# A nanobody against ribosome-binding factor A, substitution by substitution

The nanobody covers a mixed helix-and-strand surface of ribosome-binding factor A from Erysipelotrichales. The helix presents glutamines and an arginine, the neighbouring strand offers backbone hydrogen bonds, and nearby loops supply a hydrophobic patch of phenylalanine and leucine.

Target sequence: MVLKKEKMNNIIQRELSTILQTEVKDPSIGFCTITGVDTTADLSISKIYVSFLNKNTKKSMEALERSKGFIRSLLAKRLTIRKCPELHFVLDTSLEYGNKIDNIIEELNEKGES

Starting nanobody: QVQLQESGGGVVGPGGSLRLACAFSGRTSDIILTAWFRQTPGEERDFVAAIWGLGDKTSYGDFVEGRFTITRDNAKNTVNLQMNFLKPEDTADYYCAALVFEGSGRSKLYWGQGTQVTVSS

A model of the two together, with the target as the first chain:
Amino acid sequence: MVLKKEKMNNIIQRELSTILQTEVKDPSIGFCTITGVDTTADLSISKIYVSFLNKNTKKSMEALERSKGFIRSLLAKRLTIRKCPELHFVLDTSLEYGNKIDNIIEELNEKGES
Amino acid sequence: QVQLQESGGGVVGPGGSLRLACAFSGRTSDIILTAWFRQTPGEERDFVAAIWGLGDKTSYGDFVEGRFTITRDNAKNTVNLQMNFLKPEDTADYYCAALVFEGSGRSKLYWGQGTQVTVSS
Repeated sequence: MVLKKEKMNNIIQRELSTILQTEVKDPSIGFCTITGVDTTADLSISKIYVSFLNKNTKKSMEALERSKGFIRSLLAKRLTIRKCPELHFVLDTSLEYGNKIDNIIEELNEKGES
Repeated sequence: QVQLQESGGGVVGPGGSLRLACAFSGRTSDIILTAWFRQTPGEERDFVAAIWGLGDKTSYGDFVEGRFTITRDNAKNTVNLQMNFLKPEDTADYYCAALVFEGSGRSKLYWGQGTQVTVSS
């Protein structure tokens, strides 16, 4: 049997990506995309790695966190309804780029005074 | 798994127009989004525009100010950037990028090699 968490990771990534495309209207979130999902073995918590194409990622993360309940409720409707894991959003600073552009942008945003 | 090739760059006068194209090959059915970035010497890449691989939702960098339009042509496996009212400040290397599902809850960002746009009087 394929590991439940790996199948759940794939489903969650695809469904959350659709939700972000079609259901979330808050412009403060910016252009948020999901680069990875790690779900616990008991399927209770999913760590959702996100990346933003806009520069102000801290503001975007805060807006995303404010919408978490709404996003989770939409995800629950799309899953098989038995369990919807708690969502933990994490800014993806380890995304594999040829030149690490997203990491550089995030460092600049976090260190804006340096 | 996915290869991107930009085209359509060139030299144009201020106020002119150019149409950039990004052609995809390889495993194109798993593209989450396509985006354009630009880079001037000594600067970081700036976000220009993005379009989802599913649906037509778009986003633009603030400096675009309604002058550029990103569109997707699924029949040709291309994404186009129509650039109008070009200014000297738009001079840069323009890169397309695609975010692609890799399976097991992972995705990867692929880049093209870039196309130069020069706006000069």

Every structure and binding outcome here is computed, not measured. Numbering is sequential along each chain, with no antibody scheme, and residues belong to the binder unless assigned to the target. Each mutant is built on the best design so far, the template, and compared with it.

## p.Lys57Arg

Lys57 in CDR2 hydrogen-bonds to the backbone of target Leu20 and Val24 and rests against target Gln21. For p.Lys57Arg, the prediction is essentially no change from the template, so lysine stays. Arginine keeps the hydrogen bonds but not the packing, which suggests that either long, cationic donor serves.

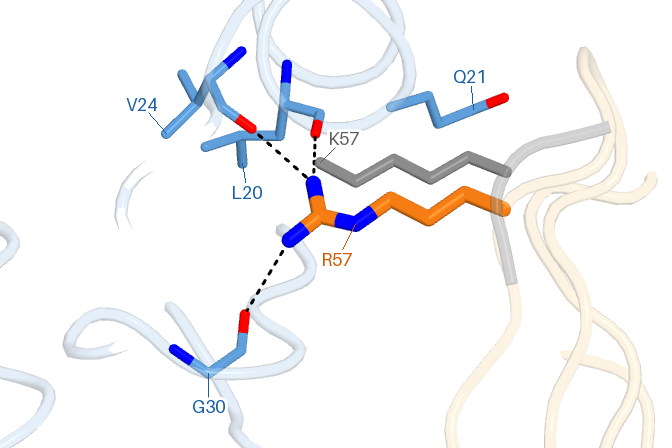
The p.Lys57Arg site, with the old side chain gray, the new one orange, and target Leu20, Gln21, Val24 and Gly30 blue. Dashes in these pictures mark polar contacts in a single prediction; the description keeps to bonds found in a majority of the models.

## p.Gly55Ser

Gly55 in CDR2 only grazes target Gln21. With p.Gly55Ser, the modelled binder may well hold the target more avidly, and this mutant becomes the template. Serine makes the same marginal contact, so the contacts do not explain the gain.

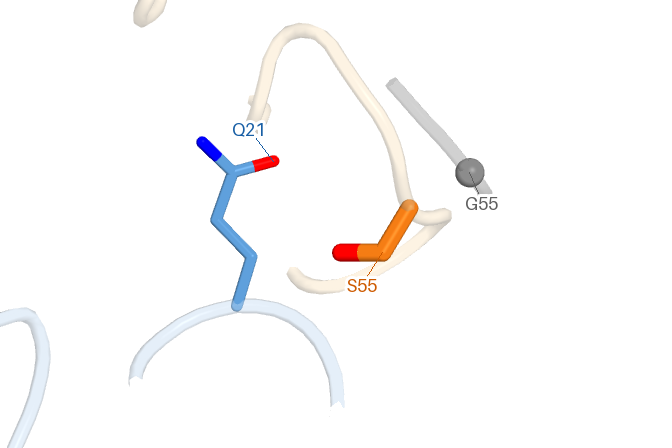
The p.Gly55Ser site beside target Gln21.

## p.Asp30Pro

Asp30 in CDR1 forms a salt bridge with target Arg14. Predicted binding after p.Asp30Pro is reduced, and aspartate stays. Proline finds no lasting partner, and the missing charge pair is the likely cost.

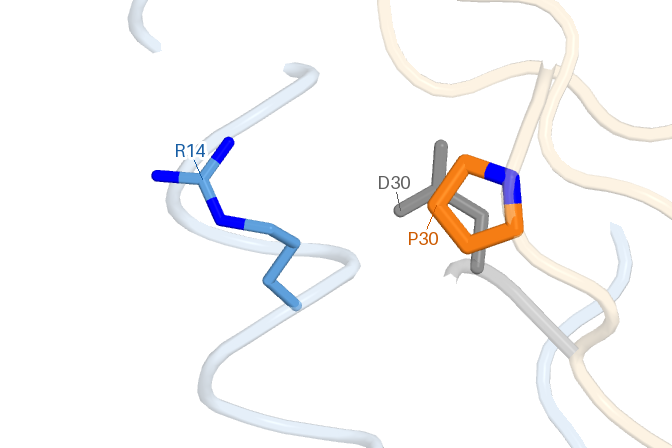
The p.Asp30Pro site with target Arg14.

## p.Asp30Tyr and p.Lys108Asn

Asp30, the partner of target Arg14, now changes along with CDR3 Lys108, which brushes target Asn103. The computed outcome for the pair, relative to the template, is a large loss. The mutant cannot be placed reliably on the target. Removing the salt bridge again plausibly contributes, though the substitutions cannot be separated.

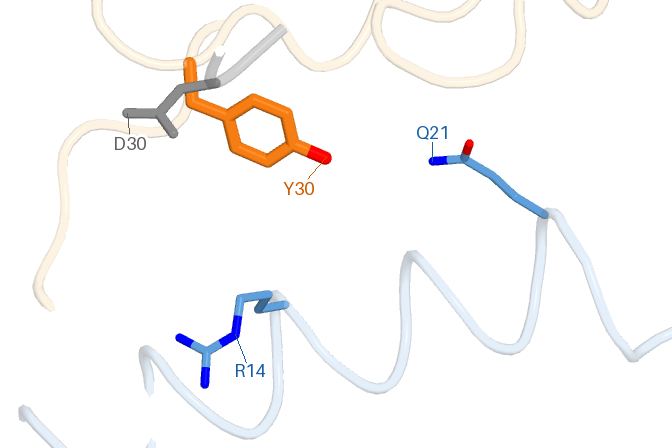
The p.Asp30Tyr site with target Arg14 and Gln21.

## p.Gly53Arg and p.Ser59Gly

In CDR2, Gly53 lies at the fringe of target Gln21, and Ser59 sits against target Phe31. In silico, this mutant's affinity improves over the template, and both substitutions carry forward. Arg53 remains peripheral, and Gly59 hardly reaches the ring. Elsewhere, Ser55 gains a hydrogen bond to the backbone of target Gln21 and Arg106 meets target Gly36, while Ser107 loses a bond to the backbone of target Thr35. Neither substitution can be credited alone.

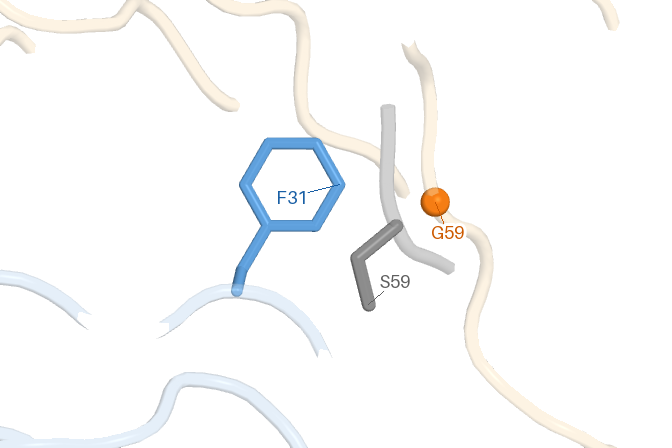
The p.Ser59Gly site with target Phe31.

## p.Trp52Gln

Trp52 in CDR2 lies across target Gln21, Phe31 and Thr33. For p.Trp52Gln, the prediction is an improvement on the template, and glutamine is adopted. It still contacts target Gln21 and Phe31, but the binder shifts. The backbones of Ile32 and Arg53 now hydrogen-bond to target Gln21, while the Ser55 bond and a salt bridge from Asp46 to target Lys55 disappear. A slimmer, polar side chain may let the loops settle better around the helix.

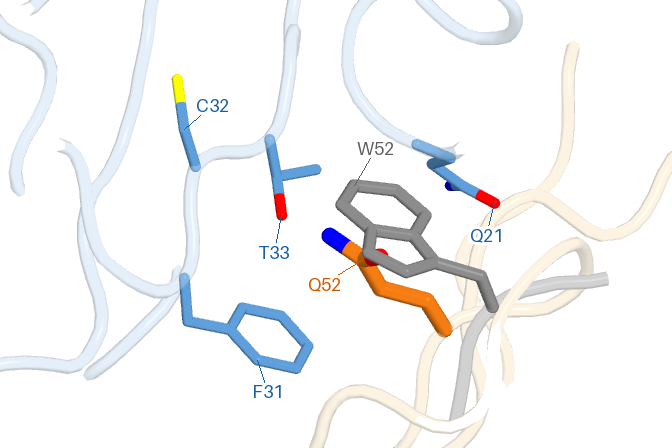
The p.Trp52Gln site among target Gln21, Phe31, Cys32 and Thr33.

## p.Leu33Phe and p.Gly59Ala

Leu33 in CDR1 contacts target Phe31 and Thr33, while Gly59 just skims that same phenylalanine. With these substitutions, the binder is expected to bind more avidly, and both enter the template. In an adjusted pose, Phe33 keeps leucine's partners and adds target Leu53 and Leu95, and Ala59 nestles against target Phe31 and Leu53. Fuller coverage of the hydrophobic patch probably outweighs the contacts lost at target Gly98, though each residue's share is unknown.

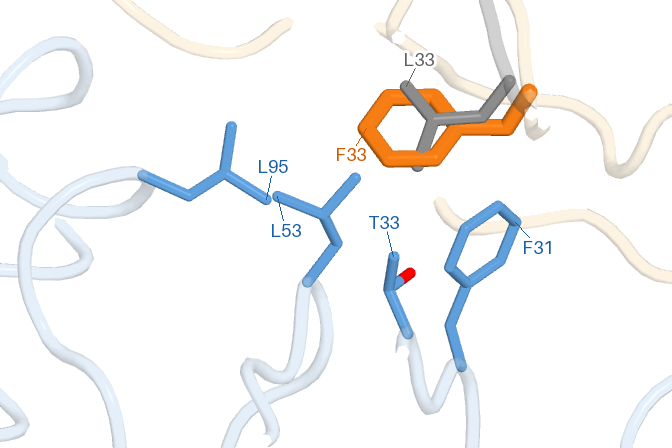
The p.Leu33Phe site with target Phe31, Thr33, Leu53 and Leu95.

## p.Gln52Val

Gln52 leans on target Gln21 and Phe31. Predicted binding after p.Gln52Val is sharply reduced, so glutamine stays. There is no trustworthy pose to inspect. Since tryptophan and glutamine both reach these target residues, the short, β-branched valine may lack the necessary length or shape.

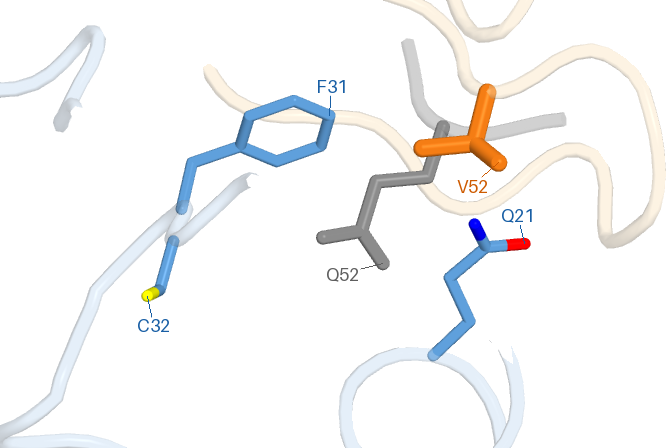
The p.Gln52Val site with target Gln21, Phe31 and Cys32.

## p.Ile32Val and p.Leu99Asn

Ile32 in CDR1 hydrogen-bonds through its backbone to target Gln21, and Leu99 in CDR3 lightly touches target Thr33 and Thr35. Against the template, the computed outcome is a wash, and neither substitution is kept. Val32 preserves the backbone bond and Asn99 stays marginal, so these side chains seem to matter little. A salt bridge from Arg106 to target Asp38 appears, among other small rearrangements, without evident net benefit.

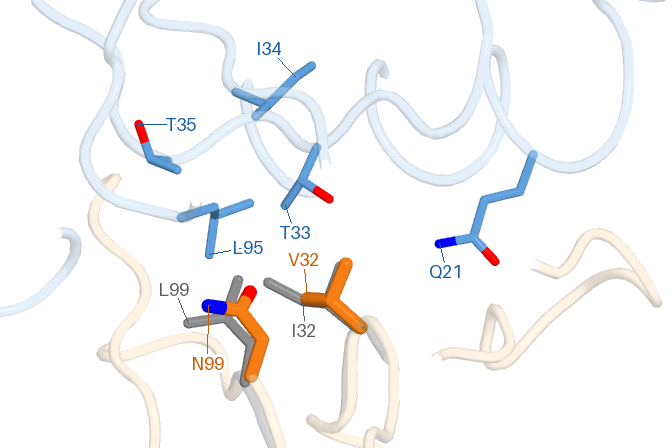
The p.Ile32Val and p.Leu99Asn sites with target Gln21, Thr33, Ile34, Thr35 and Leu95.

## p.Phe101Leu and p.Gly105Phe

In CDR3, Phe101 covers target Gln13, Arg14 and Ser17, and Gly105 makes a main-chain hydrogen bond with the backbone of target Val37. In silico, affinity declines steeply relative to the template. The binder shifts, Leu101 no longer reaches target Ser17, and Phe105 loses the backbone pairing. Hydrogen bonds from Arg106 to target Gln13 and from Ser107 to target Thr35 also go. The loop appears to be unseated, and either substitution could contribute.

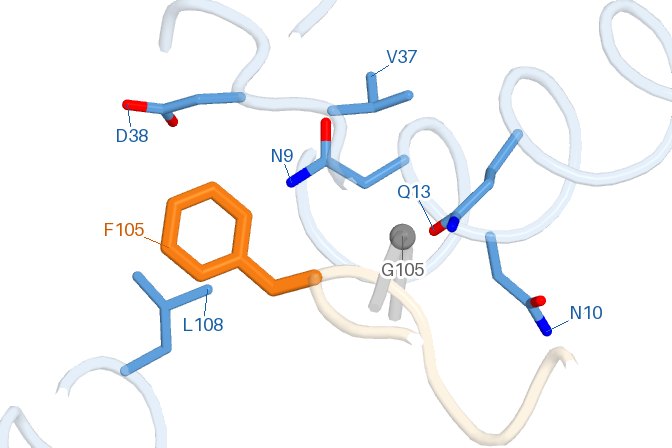
The p.Gly105Phe site with target residues including Asn9, Gln13 and Val37.

## p.Ile51Thr

Ile51 in CDR2 makes only glancing contact with target Phe31. For p.Ile51Thr, the prediction is no real change from the template, which keeps isoleucine. Threonine is equally peripheral, consistent with a side chain that does little at the interface.

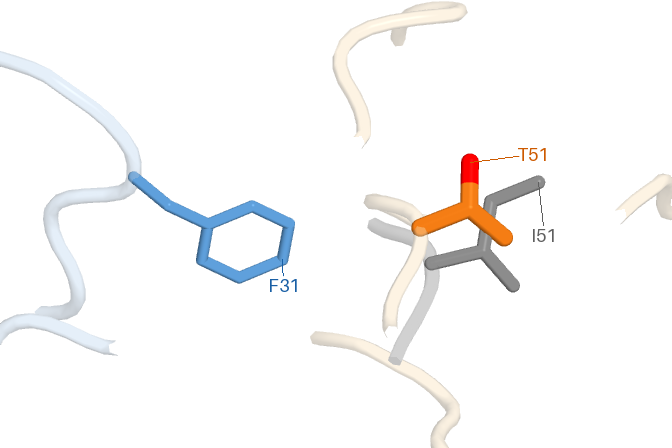
The p.Ile51Thr site near target Phe31.

## p.Leu109Asp

Leu109 in CDR3 has no persistent contact with the target. With p.Leu109Asp, the modelled binder may well bind just as before, and leucine is retained. The pose moves and aspartate meets target Ile101, but a carboxylate probably gains little beside an aliphatic side chain.

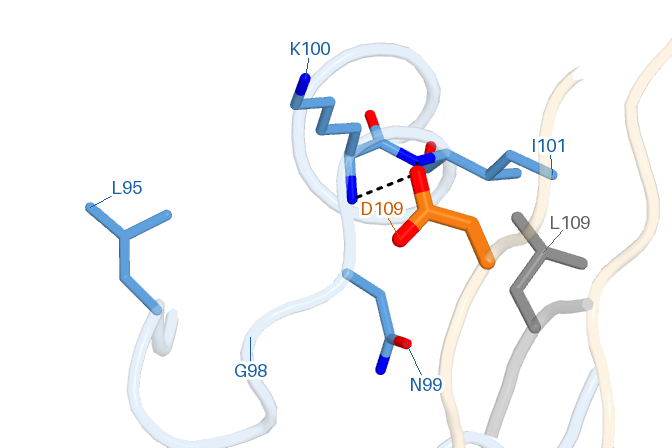
The p.Leu109Asp site with target Leu95, Gly98, Asn99, Lys100 and Ile101.

## p.Phe101Pro

Phe101 spans target Gln13, Arg14 and Ser17 along the helix. Binding after p.Phe101Pro is predicted to fall, so phenylalanine stays. Proline reaches only target Gln13, and Ser107 rearranges its hydrogen bonds. The broad aromatic face apparently provides coverage that proline's small ring cannot, and proline may also constrain the loop.

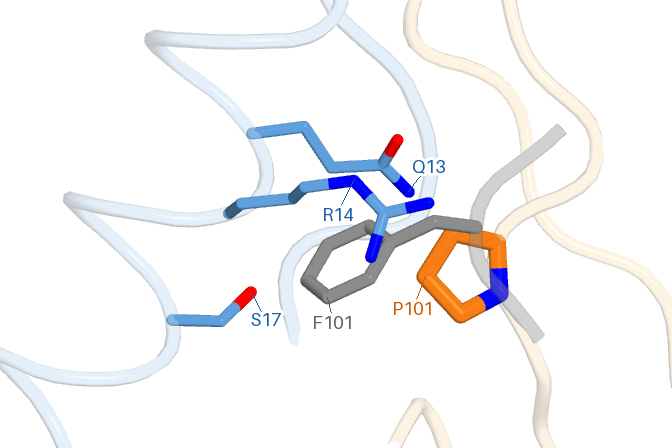
The p.Phe101Pro site with target Gln13, Arg14 and Ser17.

## p.Gly103Trp and p.Gly105Val

Gly103 in CDR3 scarcely meets target Asn10, while Gly105 pairs with the backbone of target Val37. With the template as the comparison, the computed outcome is a loss, and both glycines remain. Trp103 picks up target Val2 and Asn10, but Val105 gives up the strand pairing and Arg106 loses its backbone bond to target Gln13. The added packing seemingly fails to repay those bonds, although neither substitution is isolated here.

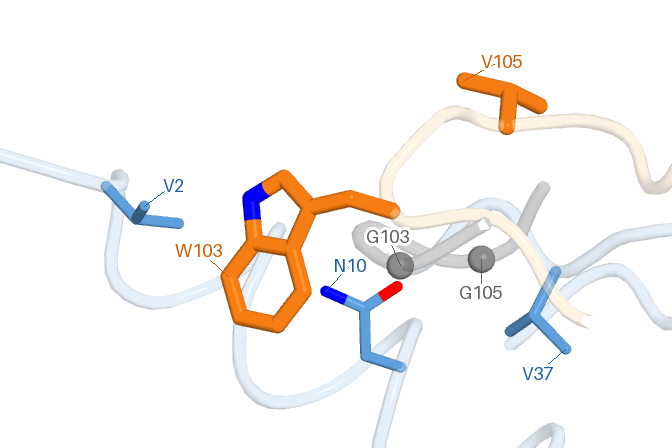
The p.Gly103Trp and p.Gly105Val sites with target Val2, Asn10 and Val37, the old binder superposed on the new pose.

## p.Gly105Trp

Here Gly105, the backbone partner of target Val37, changes alone. In silico, the p.Gly105Trp mutant's affinity drops far below the template's. Tryptophan lies against target Gly36 and Tyr49, but the binder shifts and the hydrogen bonds to target Val37, Gln13 and Thr35 are lost. Phenylalanine, valine and tryptophan have all accompanied loss of the strand pairing, suggesting that it needs glycine's small size or conformational freedom.

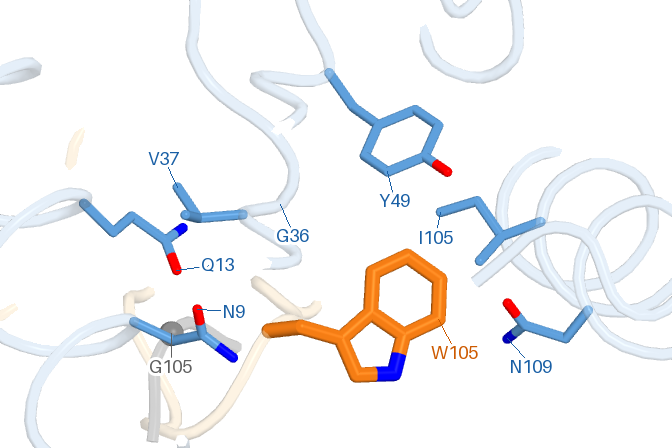
The p.Gly105Trp site with target residues including Gln13, Gly36, Val37 and Tyr49.

## p.Ser104Asp

Ser104 in CDR3 rests against target Glu6. For p.Ser104Asp, the prediction is about level with the template, and serine stays. Aspartate keeps the contact despite the like charges, perhaps because solvent screens them.

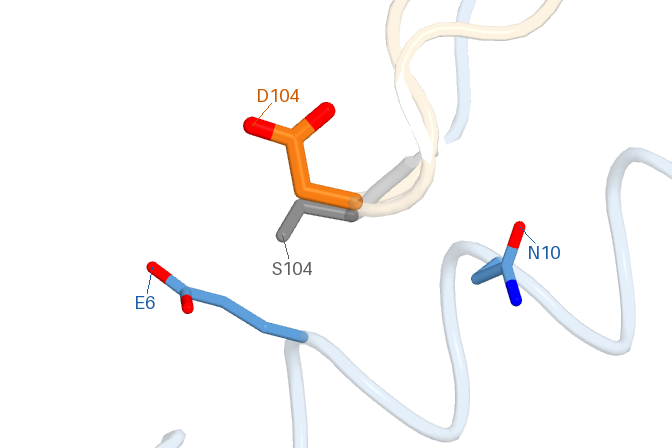
The p.Ser104Asp site with target Glu6 and Asn10.

## p.Ala50Leu and p.Leu54Arg

In CDR2, Ala50 abuts target Phe31, while Leu54 lies on target Thr18 and Gln21 and hydrogen-bonds to the latter through its backbone. With this pair, the binder is expected to bind far less avidly, and the template stands. No dependable arrangement of the complex emerges. Leucine might crowd the target's phenylalanine, or arginine might suit the helix surface poorly, but this mutant cannot distinguish the two.

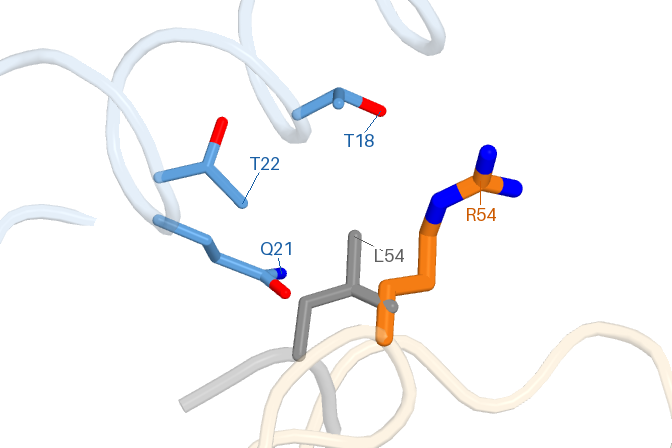
The p.Leu54Arg site with target Thr18, Gln21 and Thr22.

## p.Arg106Pro

Arg106 in CDR3 uses its backbone to hydrogen-bond to target Gln13. Predicted binding after p.Arg106Pro is greatly reduced, so arginine stays. Proline makes no sustained contact, the binder moves, and Gly105 loses its bond with target Val37. Farther off, Ala59 parts from target Leu53, and Asp62 stops packing against target Lys55. Proline lacks an amide hydrogen and restricts the backbone, either of which could disrupt this segment.

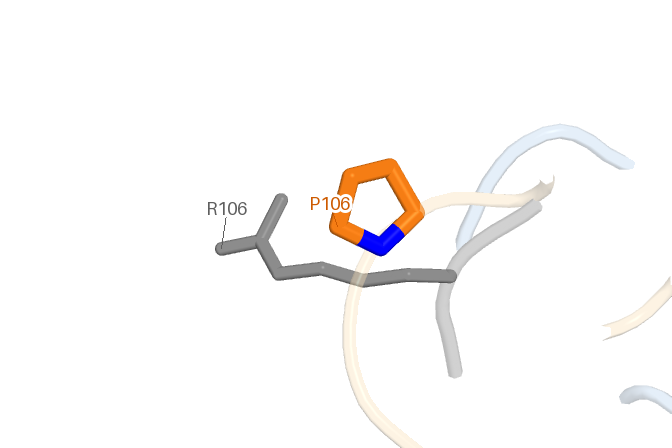
The p.Arg106Pro site, with the old binder superposed on the new pose and no target residue near enough to draw.

## p.Thr58Val and p.Ser107Thr

Thr58 in CDR2 sits at the margin of target Phe31, and Ser107 in CDR3 hydrogen-bonds to the backbone of target Thr35. The computed outcome against the template is a wash, and neither substitution is adopted. Val58 stays marginal, while Thr107 keeps the bond and adds packing against the same residue. Conserving the hydroxyl probably explains the tolerance at position 107.

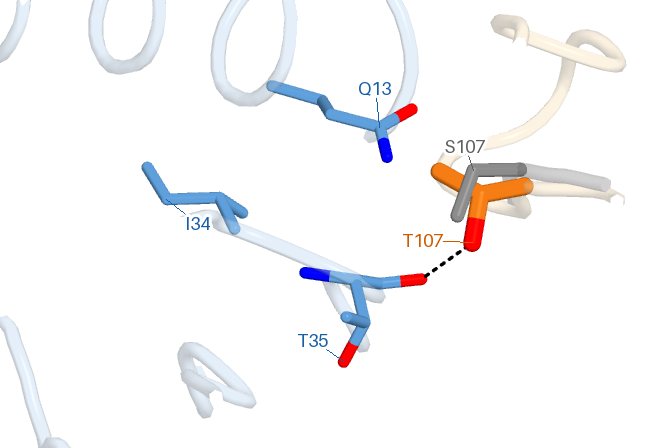
The p.Ser107Thr site with target Gln13, Ile34 and Thr35.

## The resulting nanobody and what the target asks of it

The best design is the template established by p.Leu33Phe and p.Gly59Ala. Relative to the start, it carries p.Leu33Phe, p.Trp52Gln, p.Gly53Arg, p.Gly55Ser and p.Ser59Ala. Its predicted binding is far better than the starting nanobody's, and its interface is modelled with confidence.

Final nanobody: QVQLQESGGGVVGPGGSLRLACAFSGRTSDIIFTAWFRQTPGEERDFVAAIQRLSDKTAYGDFVEGRFTITRDNAKNTVNLQMNFLKPEDTADYYCAALVFEGSGRSKLYWGQGTQVTVSS

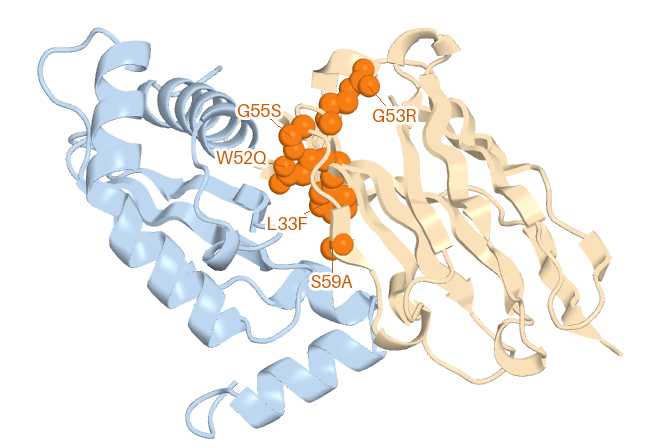
The whole final complex, with the target pale blue, the binder pale orange and the side chains that differ from the start as orange spheres.

Over target Phe31 and Leu53, the predictions favor close hydrophobic cover, with aromatic Phe33 and framework Phe47 beside small Ala50 and Ala59. Around target Gln21 they favor glutamine at position 52 over tryptophan, and strongly over valine, with Ile32 and Leu54 supplying backbone hydrogen bonds. Farther along the helix, they favor an acidic residue at position 30 opposite target Arg14 and an aromatic ring at position 101.

In CDR3, the preference is for an undisturbed main chain: Gly105 paired with target Val37, a backbone at 106 able to bond to target Gln13, and a small hydroxyl side chain at 107 for target Thr35. Positions 32, 51, 57, 58, 99, 104 and 109 tolerate the substitutions tried without clear gain. The predictions argue against bulk at 105, proline at 30, 101 or 106, and the combination of Leu50 with Arg54. On this surface, extra side-chain packing does not appear to make up for losing the backbone hydrogen bonds of CDR3.